Scientist: The target is a plasmid stabilization system protein from an unclassified Pantoea. The site mixes oily, aromatic side chains with acidic and basic ones. How does a nanobody cover the former while accommodating the charges?

The target sequence is: MHKISRQALKDINLLYNRFLSQFCPDQARKILKEIEECIDLISCFPETGKDCCHLMKGLRQYSYRGCVFYYRLHKKHVYIIRMLDGESEHNLSGKSEQ

The starting nanobody is: QVQLQESGGGLVQAGGSLRLTCALSERISNNWVLGWFRQPPGKEREFVASLRLSRGIRHYTDSVKGRFTISRDNAENTLYLQMNSLKTEDTAVYYCAAKDTAPGSPSYGEPYWGQGTQVTVSS

Predicted complex (target, then binder):
Amino acid sequence: MHKISRQALKDINLLYNRFLSQFCPDQARKILKEIEECIDLISCFPETGKDCCHLMKGLRQYSYRGCVFYYRLHKKHVYIIRMLDGESEHNLSGKSEQ
Amino acid sequence: QVQLQESGGGLVQAGGSLRLTCALSERISNNWVLGWFRQPPGKEREFVASLRLSRGIRHYTDSVKGRFTISRDNAENTLYLQMNSLKTEDTAVYYCAAKDTAPGSPSYGEPYWGQGTQVTVSS
């Protein structure tokens, strides 16, 4: 079971739109499917990612094909905080969302 | 409730192959996700491969993609990991894992883990 932060949804949408504009709809749909599969994996096995307590207590990260998922586990729920790639990391590190 | 037992580990030369087996103690529904993890010497346990039963979706970590295949024998209630083109970096204790994703099921909760099987790849 998982929840996706508002900023993580924006991160995913930015990546999708970049793939749509730089490649084609099929590639954009493929990256979305891969992102969904990564979130599903993290939700089933939170131990998939590495501990990132140096950034924030309870934070974990999982890297897949140049994207980094940041998440934490609270009780039995996975909270996807961010999904950053090279462009997103360059622009927005640790950005909070209201 | 569900117990997992790995087997098939051993010593193999680089470039060789092994097939790991994970026996599940109870039949499971299609609402389960099965996986393989590994713990290299002195490192944290890391993800290797997963299989979502309901849709047959497989996911692999980048370092094993194209070399490892996760599969299941539903009749024997068994999960497999076929490991080809083994590298010294694949040396680890390999664990199978299982997660019931149906919130109303008595098996729902934290994942179930096996005790592990050692794989050692020599150069």
């Amino acid at each position: 079971m998982h929840k996706i932060s508002r900023q993580a949804l924006k991160d995913i949408n930015l990546l999708y739109n970049r793939f749509l504009s730089q490649f084609c709809p099929d590639q954009a749909r493929k990256i979305l499917k891969e992102i969904e599969e990564c979130i599903d994996l993290i939700s089933c096995f939170p131990e998939t990612g590495k501990d990132c307590c140096h950034l924030m207590k309870g934070l974990r990260q999982y890297s897949y094909r140049g994207c980094v998922f940041y998440y934490r586990l609270h009780k039995k729920h996975v909270y996807i905080i961010r999904m950053l790639d090279g462009e997103s990391e360059h622009n927005l590190s640790g950005k909070s969302e209201q | 409730q569900v117990q997992l037992q790995e087997s098939g580990g051993g010593l193999v030369q680089a470039g060789g192959s092994l097939r790991l087996t994970c026996a599940l103690s109870e039949r499971i529904s299609n609402n389960w996700v099965l996986g393989w993890f590994r713990q290299p010497p002195g490192k944290e346990r890391e993800f290797v491969a997963s299989l979502r039963l309901s849709r047959g979706i497989r996911h692999y970590t980048d370092s094993v993609k194209g070399r490892f295949t996760i599969s299941r024998d539903n009749a024997e209630n068994t999960l497999y990991l076929q490991m080809n083109s083994l590298k010294t970096e694949d040396t680890a204790v390999y664990y199978c894992a299982a997660k019931d994703t149906a919130p109303g099921s008595p098996s729902y909760g934290e994942p179930y883990w096996g005790q592990g099987t050692q794989v050692t790849v020599s150069s």

Colleague: Every structure and every change in binding here is a computational prediction, unconfirmed by measurement. Numbering runs sequentially along each chain, without an antibody scheme. At the start, the binder's Val33, Phe37, Ala97, Lys99 and Pro111 gather around target Phe45, while its CDR2 loop meets the neighbouring helix.

Scientist: Take the binder mutations Asp100→Asn, Ser107→Gly and Pro111→Ile, all in CDR3. Only Pro111 has a steady contact, with target Phe45. Is the prediction a gain, a loss or neutral?

Colleague: A loss, so the start remains the working design. Ile111 still meets target Phe45, and binder Lys99 adds hydrogen bonds to the backbone of target Ser43 and Cys44. Removing proline and adding glycine may loosen the loop.

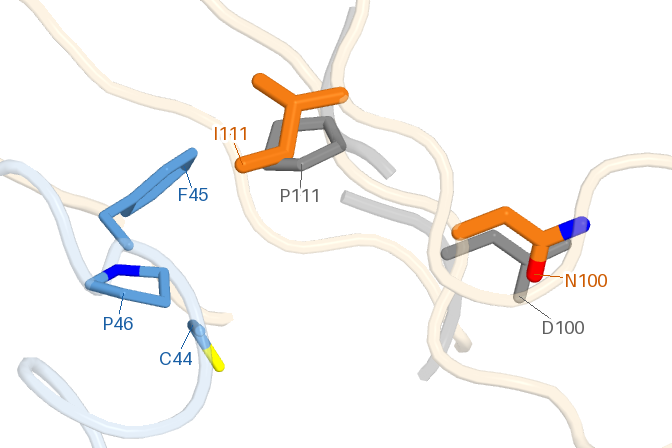
Pro111→Ile and Asp100→Asn with target Cys44, Phe45 and Pro46, showing old side chains in gray, new ones in orange and target residues in blue. Here and below, any dashes link polar atoms that lie close in one sampled model; the text counts only contacts that most of the models share.

Scientist: Next come Arg52→His, Ala98→Leu and Pro111→Thr. Arg52, in CDR2, forms a salt bridge with target Asp40; Ala98 grazes target Phe45 and Pro111 rests on it. How does this stack up against the working design?

Colleague: Behind it, as modelled. His52 only brushes target Cys44, Leu98 has no steady partner, and Thr111 skims target Phae45 and Glu47. Surrendering a salt bridge with little packing in return may contribute.

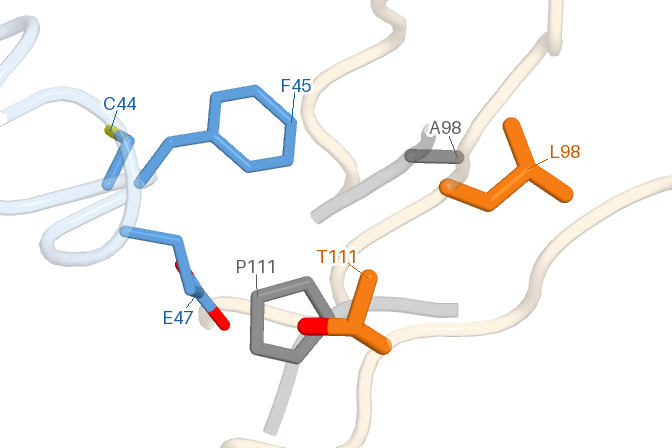
Pro111→Thr and Ala98→Leu with target Cys44, Phe45 and Glu47.

Scientist: What would you expect Lys99→Leu and Gly109→Ala to do to binding? In CDR3, Lys99 lies against target Cys44 and Phase45's ring, and Gly109 has no steady contact.

Colleague: Probably weaken it. Leu99 keeps both contacts and Ala109 reaches target Lys76, so the contacts don't explain the predicted loss.

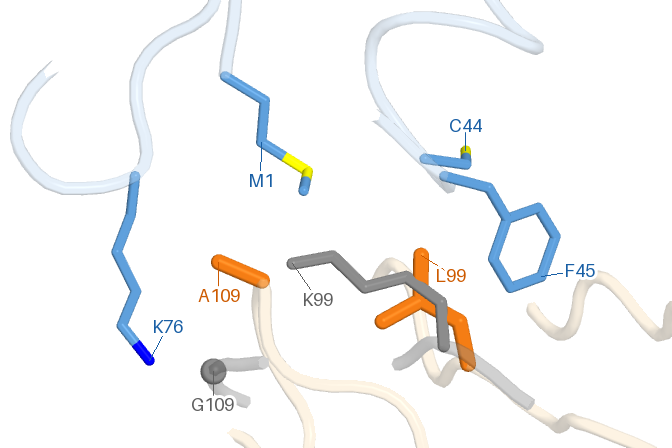
Lys99→Leu and Gly109→Ala with target Cys44, Phe45 and Lys76.

Scientist: Consider Trp32→Tyr, Ile57→Val and Pro111→Val. Trp32 in CDR1 has no steady partner, Ile57 in CDR2 touches target Glu37, and Pro111 touches target Phe45. Gain, loss or neutral?

Colleague: A predicted loss. Both valines keep those partners, and Tyr32 remains unengaged. Proline's backbone restraint may matter, since all three candidates replacing Pro111 fall behind, but each carries other mutations.

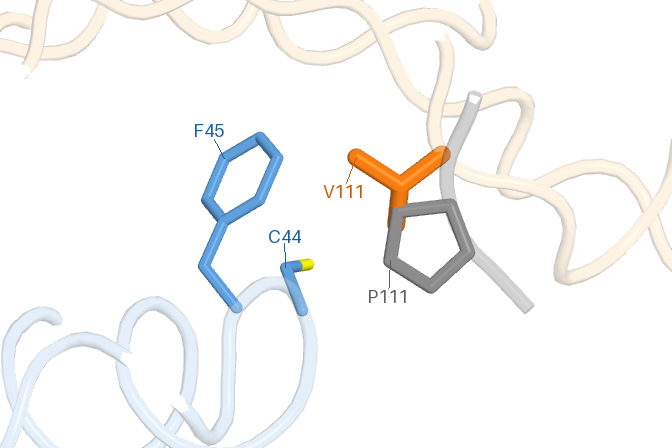
Pro111→Val with target Cys44 and Phe45.

Scientist: How does Gly35→Gln with His59→Pro compare? Gly35 in CDR1 grazes target Phe45. His59 in CDR2 sits against target Leu41 and Tyr64 and hydrogen-bonds to target Tyr62.

Colleague: Far behind in the prediction, with no reliable placement on the target. Proline cannot supply histidine's side-chain hydrogen bond, and glutamine may crowd target Phe45; either could be responsible.

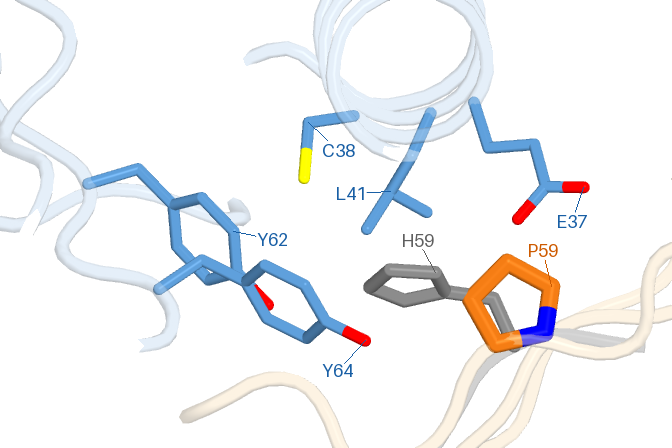
His59→Pro, laid onto the earlier design's pose, with target Leu41, Tyr62 and Tyr64.

Scientist: What should Ile57→Val do alone, shortening the side chain against target Glu37?

Colleague: Probably nothing; predicted binding is about the same, and Ile57 stays. Valine still reaches target Glu37, so the extra carbon seems dispensable. That points to Trp32→Tyr or Pro111→Val for their earlier shared loss.

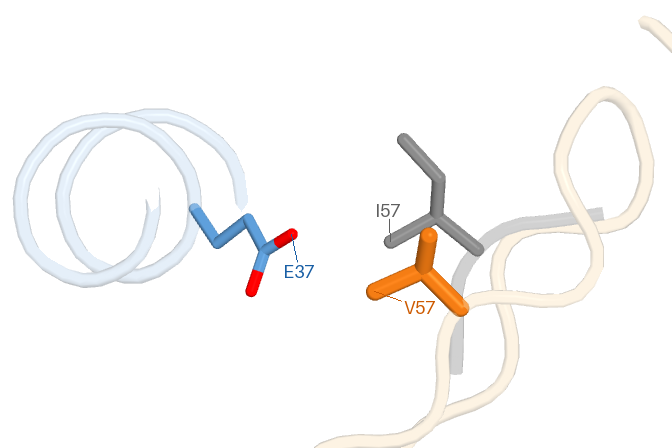
Ile57→Val with target Glu37.

Scientist: Ala97, in CDR3, touches target Phe45. How would you label Ala97→Phe?

Colleague: A large predicted loss, with no convincing bound arrangement. The added ring probably competes for the space that target Phe45 occupies.

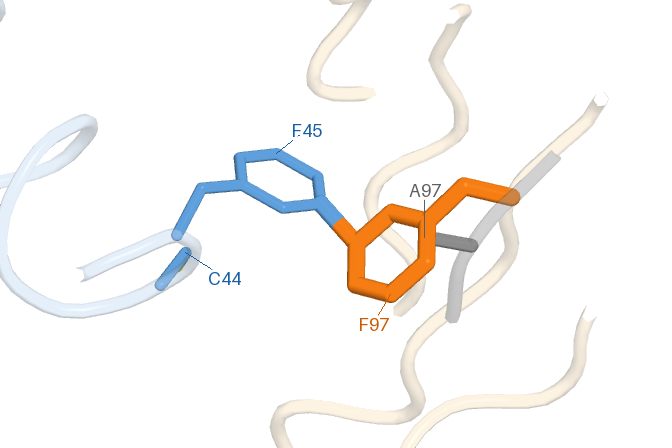
Ala97→Phe with target Cys44 and Phe45.

Scientist: Where does Val33→Pro with Ile57→Leu stand? Val33, in CDR1, contacts target Cys44 and Phe45, and Ile57 contacts target Glu37.

Colleague: Behind the working design, as computed. Those contacts persist and Leu57 adds target Asp40, but binder Lys99 leaves target Phe45. Proline may distort the backbone around that ring, though its effect isn't isolated.

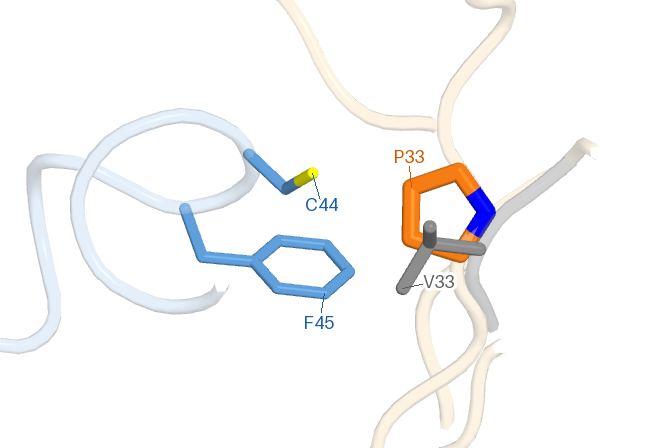
Val33→Pro with target Cys44 and Phe45.

Scientist: What do you expect from Ala97→Tyr with Tyr108→Leu? Ala97 meets target Phe45, while Tyr108, also in CDR3, brushes target Met1.

Colleague: Much weaker predicted binding, and no trustworthy pose. The result echoes phenylalanine at 97, suggesting too little room for a ring, although Leu108 may contribute.

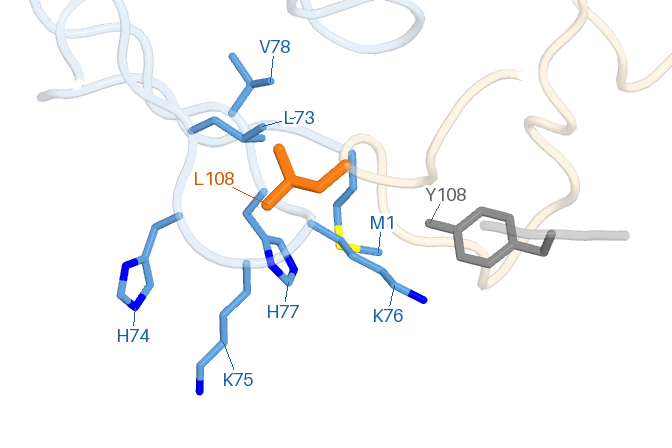
Tyr108→Leu, laid onto the earlier design's pose, with target Met1 and Leu73 through Val78.

Scientist: Now Val33→Phe, Ala98→Trp and Lys99→Trp. Val33 and Lys99 both touch target Cys44 and Phe45, and Ala98 grazes the latter. Gain, loss or neutral?

Colleague: A large computed loss, without a dependable bound structure. Three bulky aromatics probably overfill the space around target Phe45.

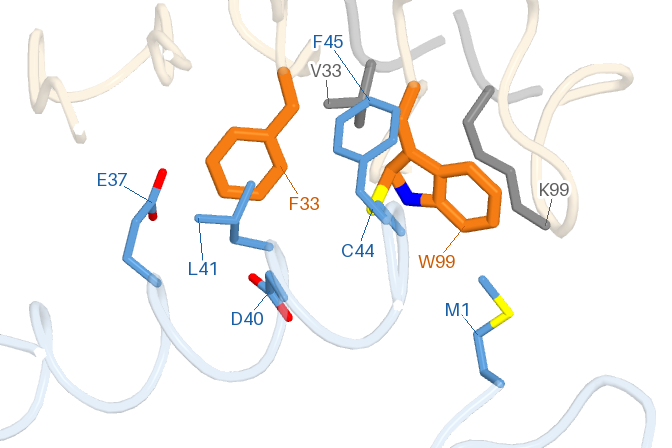
Val33→Phe and Lys99→Trp with target Leu41, Cys44 and Phe45.

Scientist: Leu34, in CDR1, makes only glancing contact with target Phe45. How does Leu34→Arg stack up?

Colleague: Behind, in the prediction. Arg34 has no steady target contact. This position usually faces a nanobody's core, where a charge could disturb the fold.

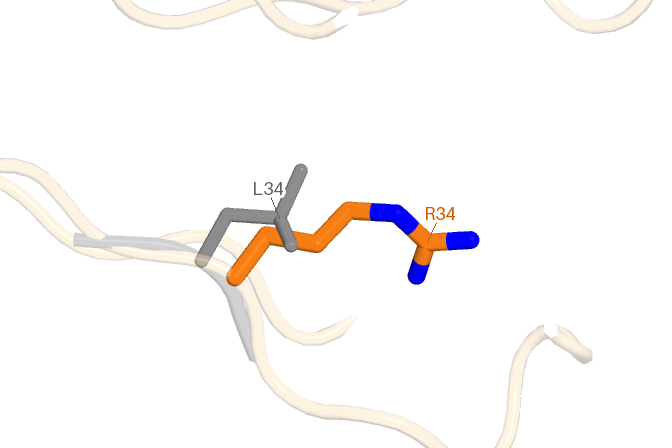
Leu34→Arg, with no target residue close enough to draw.

Scientist: What would Arg52→Pro, Tyr108→Phe and Gly109→Asn do? Arg52 pairs with target Asp40, Tyr108 skims target Met1, and Gly109 has no steady partner.

Colleague: Probably weaken binding greatly; the prediction finds no reliable pose. Proline removes the salt bridge and may bend CDR2, but the other mutations could share the blame.

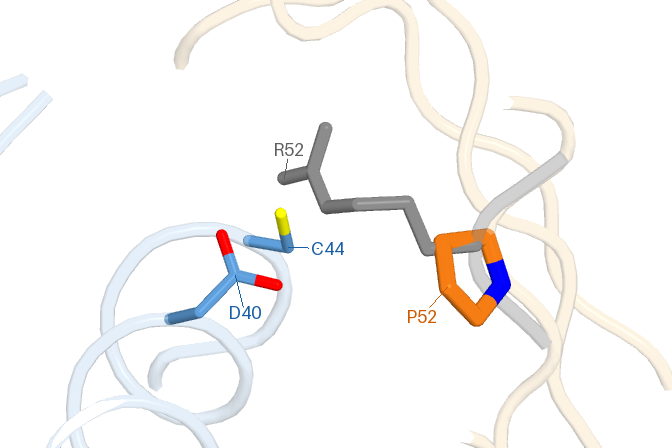
Arg52→Pro, laid onto the earlier design's pose, with target Asp40 and Cys44.

Scientist: How would you label Val33→Ile alone, at the contact with target Cys44 and Phe45?

Colleague: A predicted gain, and it becomes the working design. Ile33 keeps both partners, and binder Phe37 picks up target Glu47. That also happens with the neutral Ile57→Val, so a snugger fit from one extra carbon is the likelier reason.

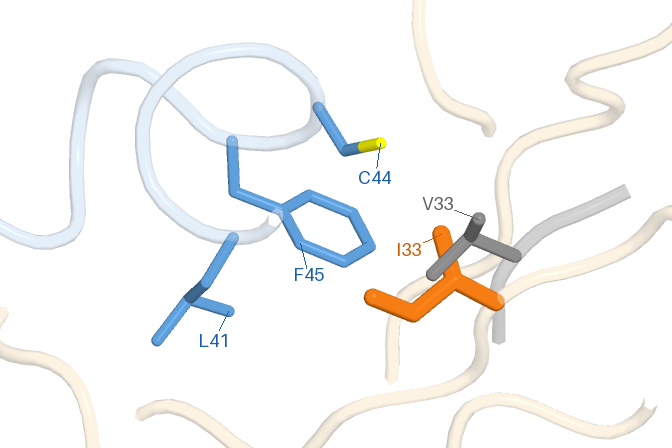
Val33→Ile with target Leu41, Cys44 and Phe45.

Scientist: On that background, take Arg52→Trp, Thr101→Val and Ser107→Pro. Arg52 bridges to target Asp40; in CDR3, Thr101 grazes target Cys44 and Ser107 has no steady contact. How does this compare?

Colleague: Ahead, as modelled, and all three carry forward. Trp52 covers target Asp40, Leu41 and Cys44, Val101 presses on target Cys44, and Pro107 reaches target Lys76. Binder Arg55 takes over the salt bridge, though some contacts go, including Ile33's with target Cys44. Broader packing with the charge still paired may explain it, but no mutation earns individual credit.

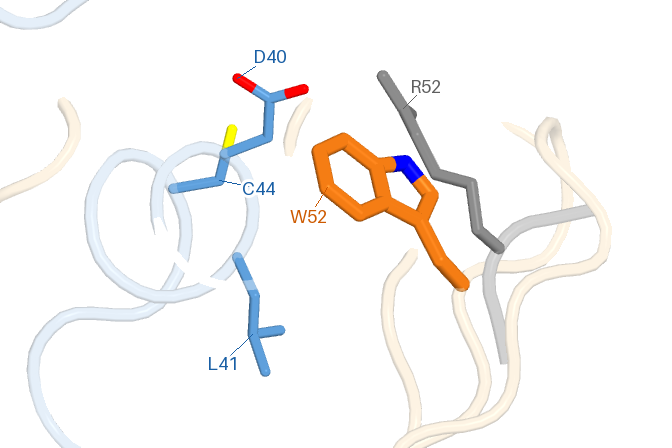
Arg52→Trp with target Asp40, Leu41 and Cys44.

Scientist: What do you expect of Asp100→Asn with Tyr108→Ser? Asp100 has no steady partner, while Tyr108 now lies against target Leu73 and Lys76.

Colleague: Stronger predicted binding, so both join the working design. Ser108 touches target Leu73 and Lys75 and hydrogen-bonds to the latter's backbone, while binder Pro107 adds target Pro46 and His77. The smaller residue may let the loop settle closer. Asn100 remains unengaged, but could still contribute.

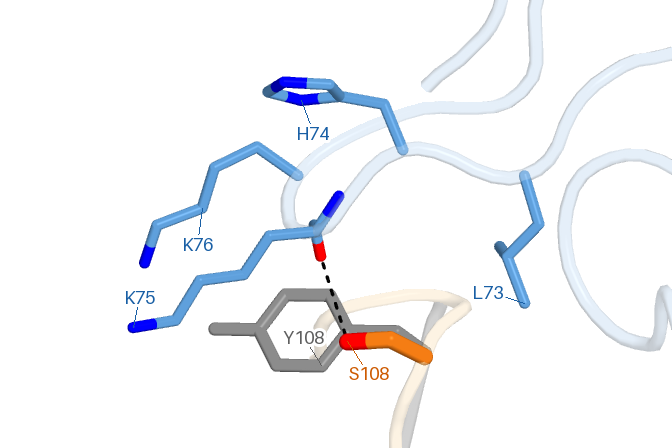
Tyr108→Ser with target Leu73, His74, Lys75 and Lys76.

Scientist: Gly109 now brushes target Glu47. Is Gly109→Tyr a gain, a loss or neutral?

Colleague: Neutral by prediction, so glycine stays. Tyr109 also just skims target Glu47, suggesting that its ring finds little to cover.

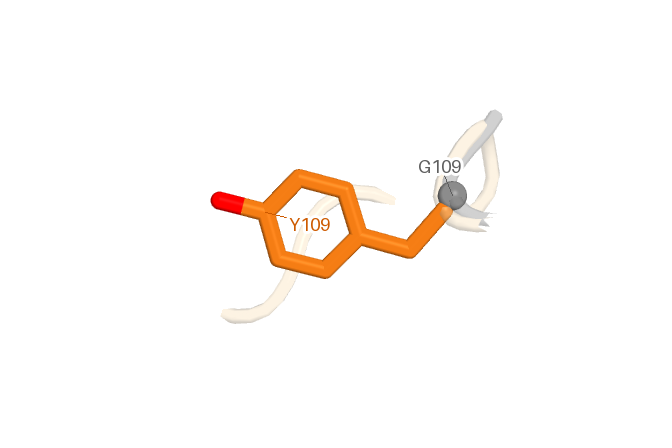
Gly109→Tyr, with no target residue close enough to draw.

Scientist: How do Ser50→Thr, Lys99→Val and Ser105→Ala stack up? Ser50 in CDR2 grazes target Leu41 and Phe45, and Ser105 in CDR3 grazes target Met1. Lys99 rests on target Phe45 and now forms a salt bridge with target Glu47.

Colleague: Far behind, as computed. Thr50 and Val99 both touch target Phe45, but that salt bridge is gone, Ala105 has no steady partner, and binder Trp52 loses target Cys44. Lost charge pairing or crowding by branched side chains could be responsible.

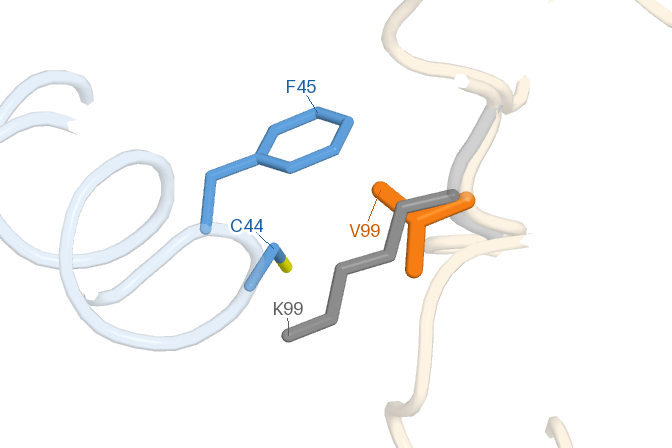
Lys99→Val with target Cys44 and Phe45, the old binder laid onto the new pose.

Scientist: What would Val101→Thr and Pro107→Asn do? Val101 meets target Cys44, and Pro107 nestles among target Pro46, Leu73, Lys76, His77 and Val78.

Colleague: Weaken predicted binding greatly. Thr101 only brushes target Cys44, and Asn107 trades that whole patch for target Met1. Both mutations add polarity where nonpolar packing seems useful, though their effects aren't separated.

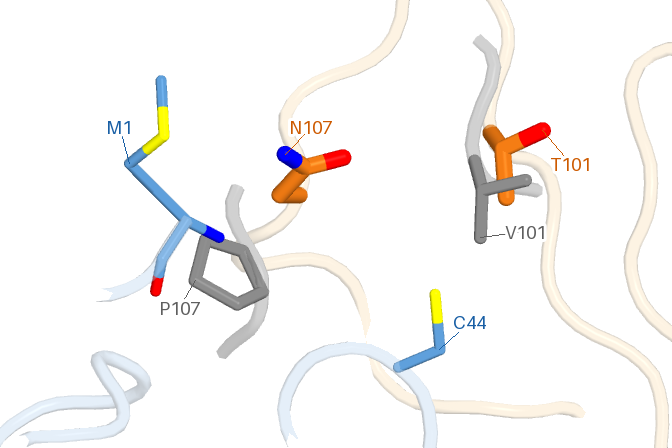
Pro107→Asn and Val101→Thr with target Met1 and Cys44, the old binder laid onto the new pose.

Scientist: Which design comes out best overall?

Colleague: The one carrying Val33→Ile, Arg52→Trp, Asp100→Asn, Thr101→Val, Ser107→Pro and Tyr108→Ser. It is predicted to bind far better than the start, with a confidently modelled interface.

Its sequence is: QVQLQESGGGLVQAGGSLRLTCALSERISNNWILGWFRQPPGKEREFVASLWLSRGIRHYTDSVKGRFTISRDNAENTLYLQMNSLKTEDTAVYYCAAKNVAPGSPPSGEPYWGQGTQVTVSS

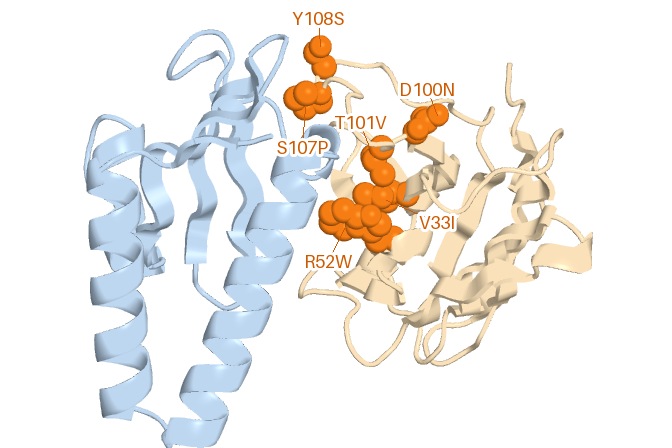
The whole final complex, with the target pale blue, the binder pale orange and side chains that differ from the start as orange spheres.

Scientist: So what does this target want from a binder?

Colleague: The predictions favor a close fit around target Phe45, supplied by the binder's aliphatic Ile33, aromatic Phe37 and Lys99, whose charged tip also pairs with target Glu47. Along the target helix, they favor broad Trp52 and nonpolar Val101, with Arg55 balancing target Asp40 and His59 hydrogen-bonding to target Tyr62. Against target Leu73 through Val78, they favor compact Pro107 beside small, hydrogen-bonding Ser108. Several of these preferences rest on grouped mutations.

They disfavor aromatic rings at binder position 97, heavy bulk around target Phe45 and arginine at binder position 34. Candidates that introduce proline at 33, 52 or 59, or replace Lys99 or Pro111, also fall behind, though always alongside other mutations.